Target, a bacterial ABM domain-containing protein: MFVHMSIHSPRDAFRDHLRDSMHRFGGALENVDGFIDGGVFEDEKTGQLIGMCRWRSRQDMEENIHVAAEAVQHDDFDRWEYNPPTSFLLEEK

Starting binder, a nanobody: QVQLVESGGGLVQAGDSLRVSCAGSGFLFMFLYMGWFRQAPGKEREFVASITLLGDTDYADSVRGRFTISRDNAESMMYLQMNSLKPEDTAVYYCAAVFKKPRSLRTEENYKYWGQGTQVTVSS

The site combines target helices (including Phe25, Glu62, Ile65, Ala69 and Phe77), strands (His4, Ser87, Leu89) and loops (Gln73, Pro85). Numbering runs sequentially along each chain, without an antibody scheme. All structures and binding outcomes here come from computation, and none has been measured.

## Gly26Tyr

Gly26, in the binder's CDR1 loop, grazes the target's Asp78. Does Gly26Tyr leave affinity intact?

Prediction: No, affinity drops sharply. The model finds no reliable placement for this variant. The loop may need glycine's flexibility, or lack room for a ring.

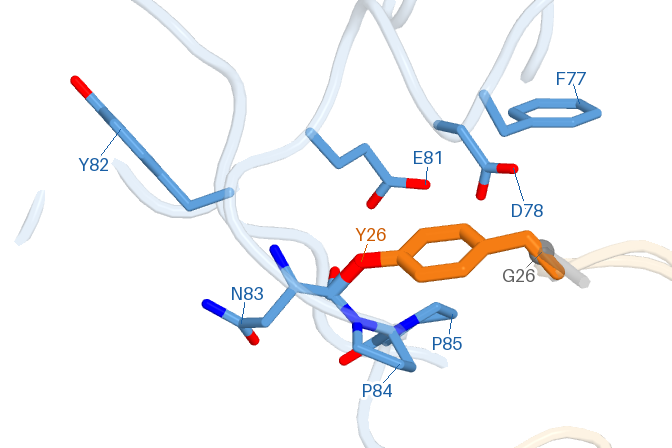
Gly26Tyr near the target's Phe77, Asp78 and Pro85, with the old side chain gray, the new one orange and target residues blue. Dashes in these pictures mark polar contacts in a single prediction; only those that persist from model to model count as bonds in the text.

## Phe31Met

Phe31, in CDR1, rests against the target's His4, Phe25, Ile65 and Ala69. Should Phe31Met be avoided?

Prediction: Yes, binding drops. The pose becomes uncertain, perhaps because flexible methionine fills this largely hydrophobic patch less snugly.

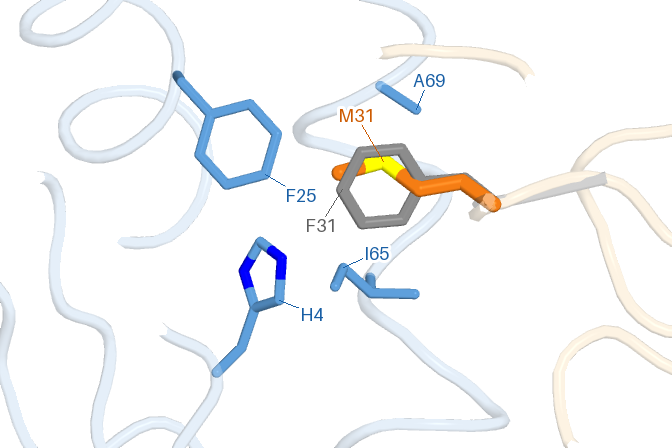
Phe31Met with the target's His4, Phe25, Ile65 and Ala69.

## Tyr113Glu

Tyr113, in CDR3, hydrogen-bonds to the target's Gln73. With Tyr113Glu, would the complex be more or less stable?

Prediction: About equally stable. Glutamate makes no lasting target contact, suggesting that this hydrogen bond is dispensable. Tyr113 stays.

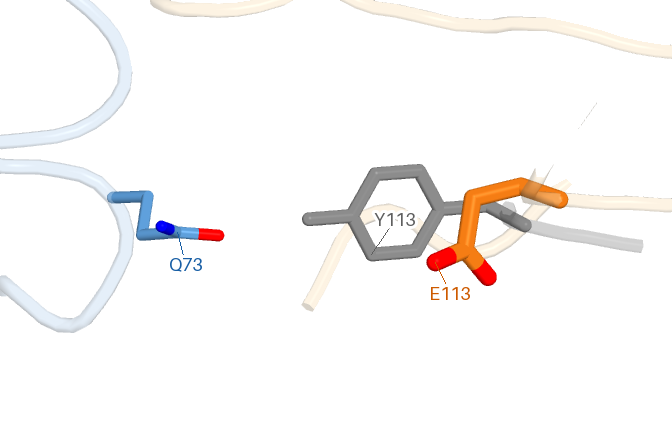
Tyr113Glu with the target's Gln73.

## Leu28Trp

Leu28, in CDR1, nestles among the target's Ala69, Val72, Gln73 and Phe77. Weaker or stronger: the binder with Leu28Trp?

Prediction: Much weaker. No dependable pose emerges. Tryptophan is probably too large for the space leucine occupies.

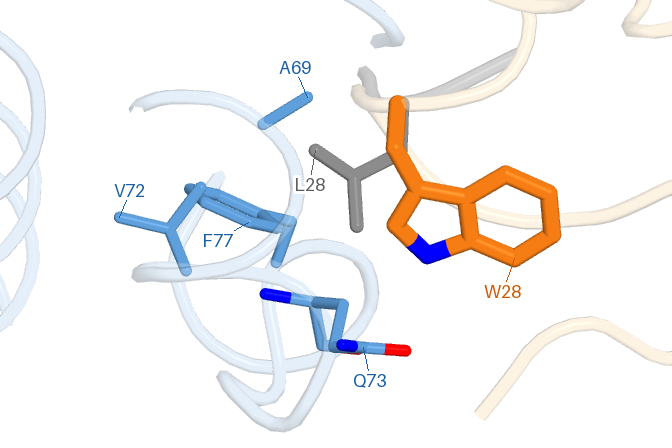
Leu28Trp with the target's Ala69, Val72, Gln73 and Phe77.

## Met34Leu

Met34, in CDR1, has no persistent contact with the target. Does affinity survive Met34Leu?

Prediction: Yes, affinity is intact. Leucine also stays out of the interface, which likely explains the tolerance. Met34 is retained.

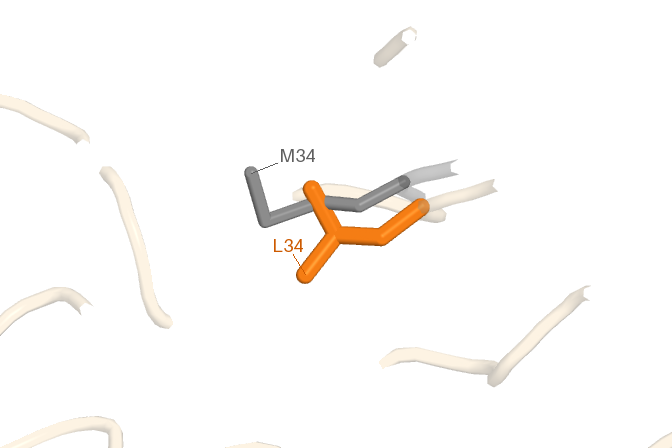
Met34Leu, with no target residue close enough to draw.

## Phe99Trp

Phe99, in CDR3, lies against the target's helical Ala69 and Glu70. Should Phe99Trp be avoided?

Prediction: Yes, binding drops steeply. The variant cannot be placed with confidence. The larger ring may fit poorly against the helix.

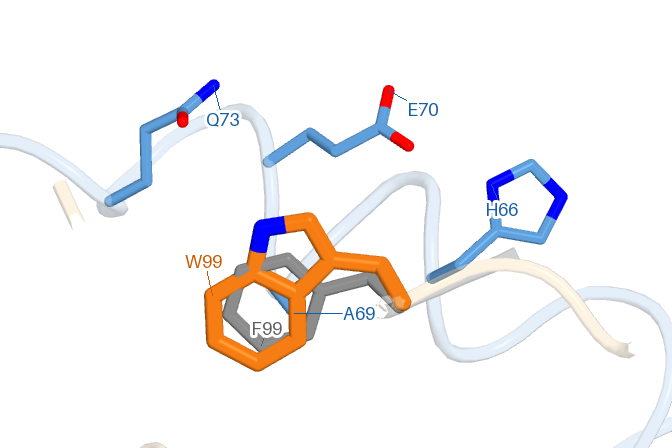
Phe99Trp with the target's His66, Ala69, Glu70 and Gln73.

## Leu54Met

Leu54, in CDR2, touches the target's Arg58, Glu62 and Leu89. Would Leu54Met make the complex more or less stable?

Prediction: More stable. Methionine has the same partners, so the contacts alone do not explain the gain. Its unbranched chain may settle between them more easily. This variant becomes the best design so far.

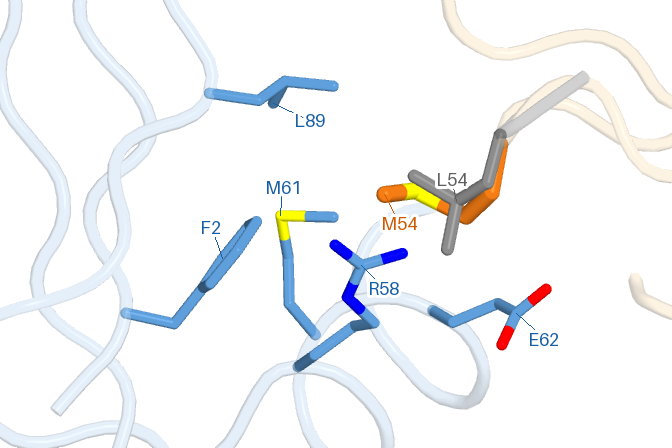
Leu54Met with the target's Arg58, Glu62 and Leu89.

## Phe99Leu

The binder's Phe99 now meets the target's His66 as well as Ala69 and Glu70. Weaker or stronger: the binder with Phe99Leu?

Prediction: Neither. Leucine only brushes those residues. The binder's Phe27 gains contact with the target's Val72, while its Leu28, Met30 and Tyr113 lose the target's Phe77, Leu89 and Gln73, respectively. Close packing at position 99 seems optional, but Phe99 stays.

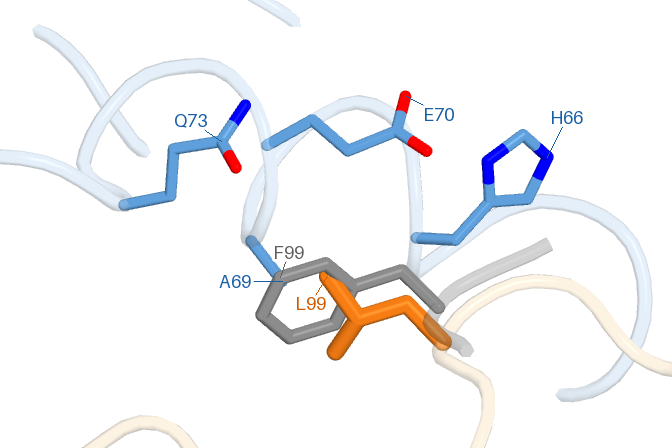
Phe99Leu with the target's His66, Ala69 and Glu70.

## Phe27Leu

Phe27, in CDR1, sits among the target's His8, Phe25, Phe77 and Pro85. Does Phe27Leu leave affinity intact?

Prediction: No, affinity falls a long way. The model settles on no convincing pose. This ring-lined pocket probably needs a broad aromatic partner.

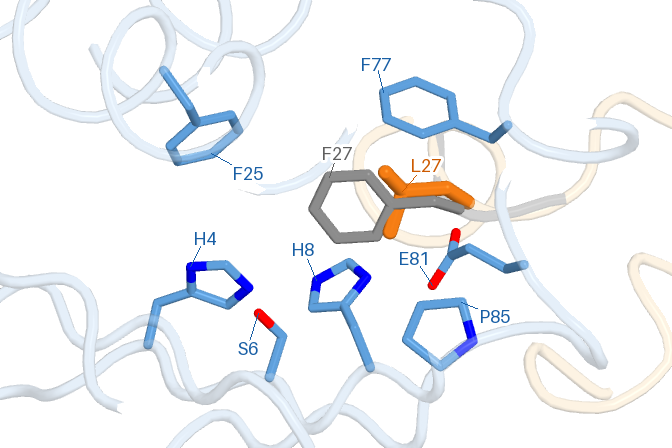
Phe27Leu with the target's His8, Phe25, Phe77 and Pro85.

## Phe27Val

Valine is smaller still than the Phe27 that occupies this pocket. Should Phe27Val be avoided?

Prediction: Yes, binding drops. Valine keeps the target's Phe77 and Pro85 but loses His8 and Phe25, consistent with an underfilled pocket. Why it costs less than leucine is unclear.

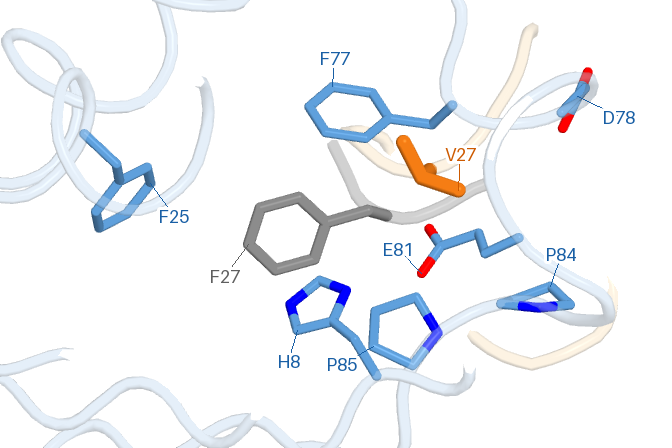
Phe27Val with the target's His8, Phe25, Phe77 and Pro85.

## Leu53Met

Leu53, in CDR2, skims the target's Met61, Glu62 and Ile65. With Leu53Met, would the complex be more or less stable?

Prediction: About equally stable. Methionine leans on the target's Ile65, apparently trading one modest hydrophobic contact for another. Leu53 remains.

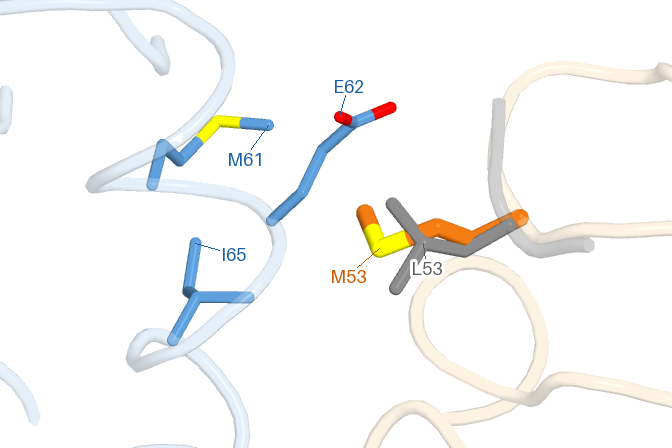
Leu53Met with the target's Met61, Glu62 and Ile65.

## Tyr113Asp

The binder's Tyr113 still hydrogen-bonds to the target's Gln73. Weaker or stronger: the binder with Tyr113Asp?

Prediction: Weaker. Aspartate loses that bond, but so did glutamate without penalty. Changes elsewhere may matter more: although the binder's Gly26 gains a backbone hydrogen bond to the target's Asp78, its Gln1 loses one to the target's Gln73, and its Met30 leaves the target's Leu89.

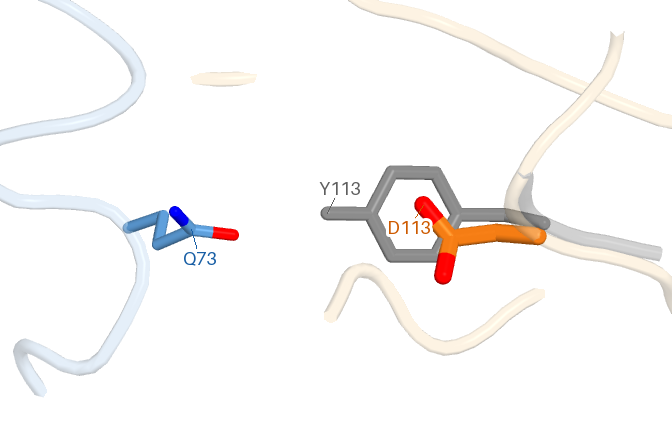
Tyr113Asp with the target's Gln73.

## Leu53Phe

The binder's Leu53 makes only glancing contact with the target's Met61, Glu62 and Ile65. Does Leu53Phe preserve affinity?

Prediction: No, affinity drops. The ring presses on all three, while the binder's Met30 loses the target's Leu89. A rigid ring here may nudge the binder out of position.

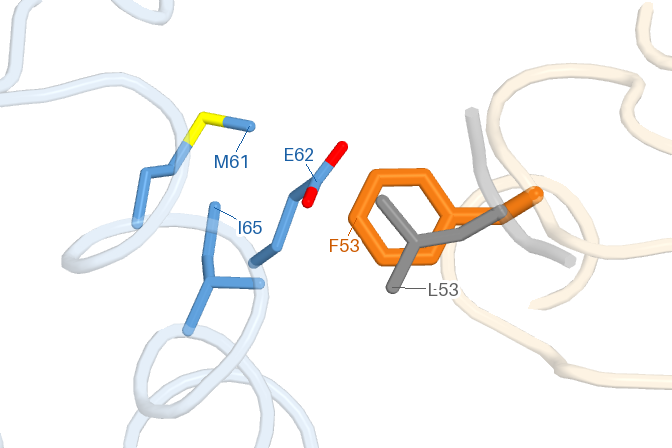
Leu53Phe with the target's Met61, Glu62 and Ile65.

## Met54Tyr

The binder's Met54 fits against the target's Arg58, Glu62 and Leu89. Should Met54Tyr be avoided?

Prediction: Yes, binding drops greatly. No trustworthy pose is found. A space that accommodates leucine and methionine is probably too tight for tyrosine.

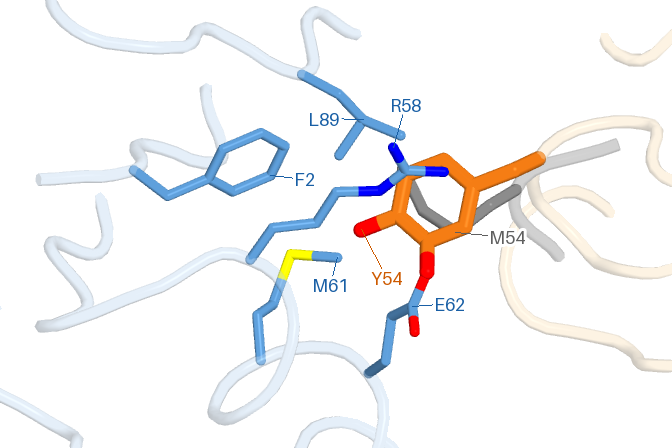
Met54Tyr with the target's Arg58, Glu62 and Leu89.

## Met30Gln

Met30, in CDR1, lies across the target's strand residues His4, Ser87 and Leu89. Would Met30Gln make the complex more or less stable?

Prediction: More stable. Glutamine hydrogen-bonds to the target's His4 and Ser87. With similar reach to methionine, its amide likely suits these polar partners better. It joins Met54 in the best design so far.

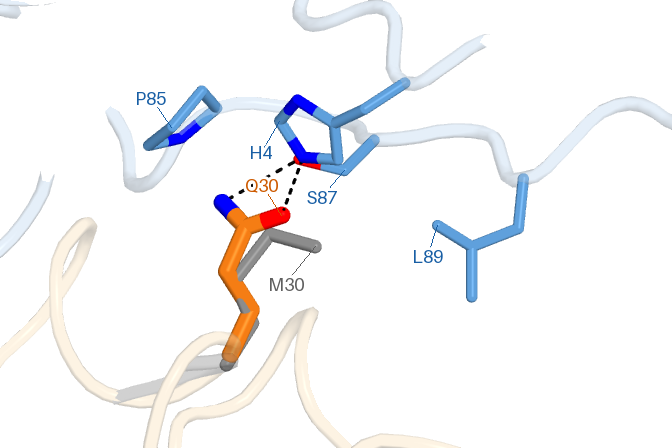
Met30Gln with the target's His4, Ser87 and Leu89.

## Leu53Tyr

The binder's Leu53 now just grazes the target's Met61 and Glu62. Weaker or stronger: the binder with Leu53Tyr?

Prediction: Far weaker. Tyrosine contacts the target's Glu62 and Ile65 and hydrogen-bonds to the Glu62 backbone. The binder's Gln1 gains packing with the target's His74, but its Met54 loses the target's Phe2. As with phenylalanine, the ring may displace its neighbors, so added contact need not help.

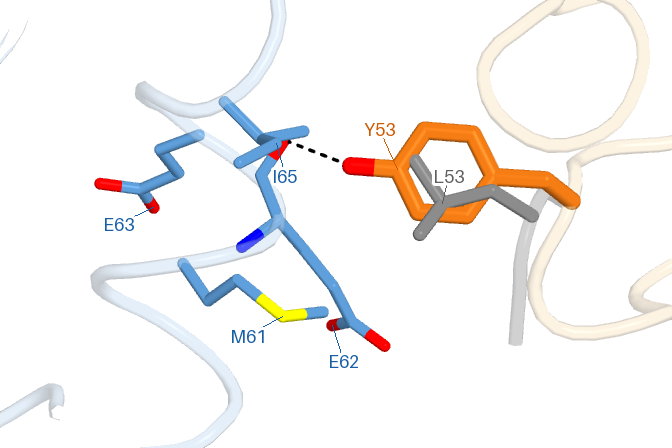
Leu53Tyr with the target's Met61, Glu62 and Ile65.

## Phe99Trp with Gln30 and Met54

The binder's Phe99 still touches the target's His66, Ala69 and Glu70. Does Phe99Trp leave affinity intact in this background?

Prediction: No, affinity drops sharply again. Tryptophan keeps the target's Ala69 and Glu70 but loses His66. The binder's Tyr113 loses its bond to the target's Gln73, while its Phe27 reaches the target's Ser6. Since leucine is tolerated here, excess bulk is the likely problem.

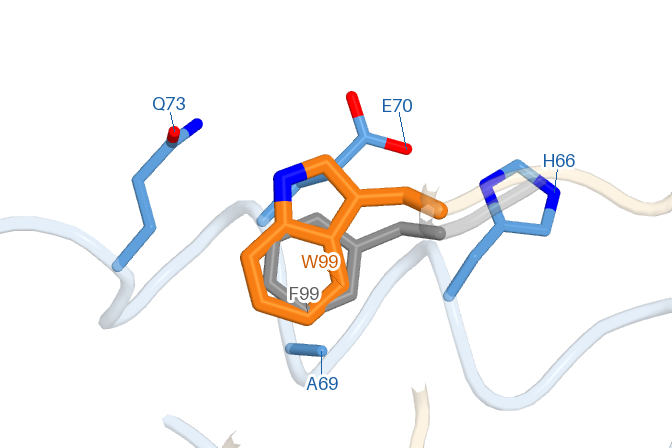
Phe99Trp with the target's His66, Ala69 and Glu70.

## Tyr33Asn

Tyr33, in CDR1, hydrogen-bonds to the backbone of the target's Glu62. Should Tyr33Asn be avoided?

Prediction: No, it boosts binding. Asparagine makes no steady target contact itself, but the binder's Leu53 and Lys101 now pack against the target's Glu62, and its Met54 against the target's Met61. Removing the ring may let these neighbors move closer. Asn33 is carried forward.

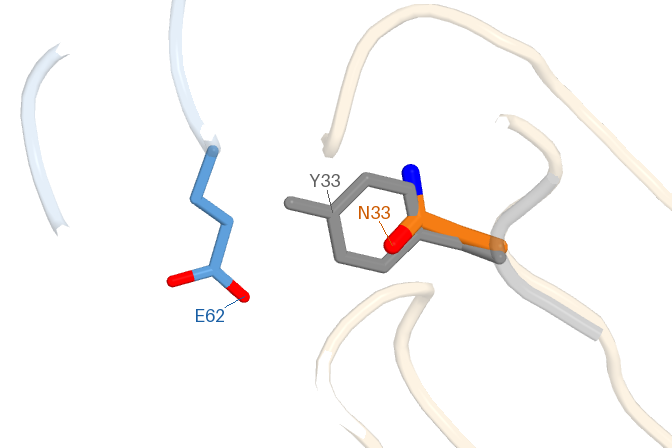
Tyr33Asn with the target's Glu62.

## Phe31Leu

The binder's Phe31 still sits against the target's His4, Phe25, Ile65 and Ala69. With Phe31Leu, would the complex be more or less stable?

Prediction: About equally stable. Leucine keeps all but His4. The binder's Phe27 picks up that histidine, while its Gln30 shifts from it to the target's Pro85. The binder's Leu28 and Leu53 lose the target's Ala69 and Glu62, respectively. Branched leucine may fill the patch better than methionine did, though the backgrounds differ. Phe31 stays.

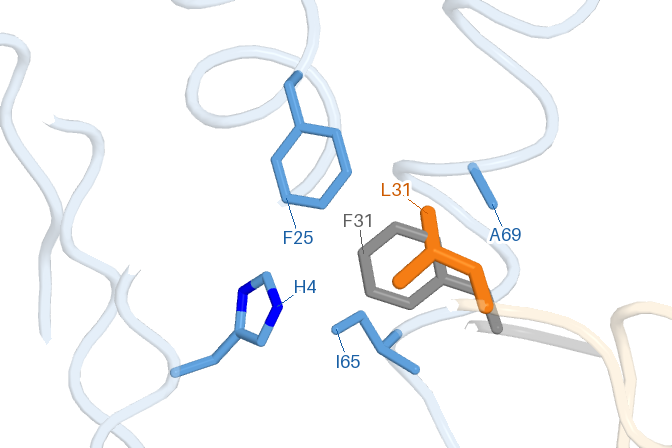
Phe31Leu with the target's His4, Phe25, Ile65 and Ala69.

## What this target wants

The best design overall carries Met30Gln + Tyr33Asn + Leu54Met. Its interface is modelled with confidence, and it is predicted to bind far better than the starting nanobody.

Final sequence: QVQLVESGGGLVQAGDSLRVSCAGSGFLFQFLNMGWFRQAPGKEREFVASITLMGDTDYADSVRGRFTISRDNAESMMYLQMNSLKPEDTAVYYCAAVFKKPRSLRTEENYKYWGQGTQVTVSS

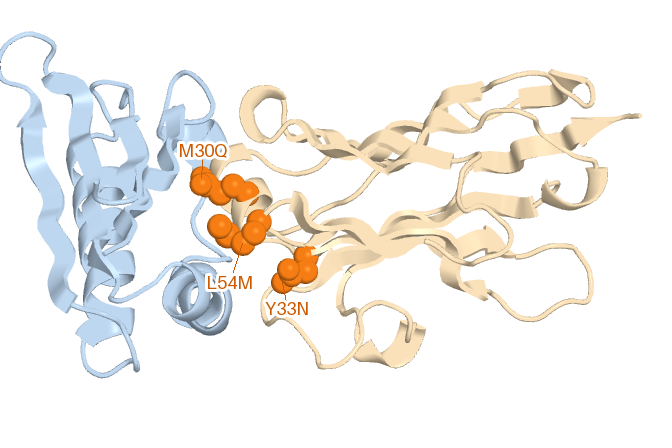
The final complex, with the target pale blue, the binder pale orange and the side chains of Met30Gln + Tyr33Asn + Leu54Met as orange spheres.

The predictions favor a hydrophobic core supplied by CDR1: aromatic Phe27 in the target's pocket of His8, Phe25, Phe77 and Pro85, medium-sized Leu28 beside it, and phenylalanine or leucine at binder position 31. Next to this core, they favor the amide of Gln30 for the target's His4 and Ser87.

Around the target's Glu62, they favor flexible Met54, leucine or methionine at binder position 53, and the smaller Asn33. In the final model, the binder's Lys101 forms a salt bridge with that glutamate, although its Asp56 brings a like charge close by. In CDR3, Phe99 or leucine suits the target's helix near Ala69.

The predictions argue against tyrosine at binder positions 26 and 54, tryptophan at 28 and 99, and aromatic rings at 53. They also disfavor shrinking Phe27, methionine at 31 and aspartate at 113.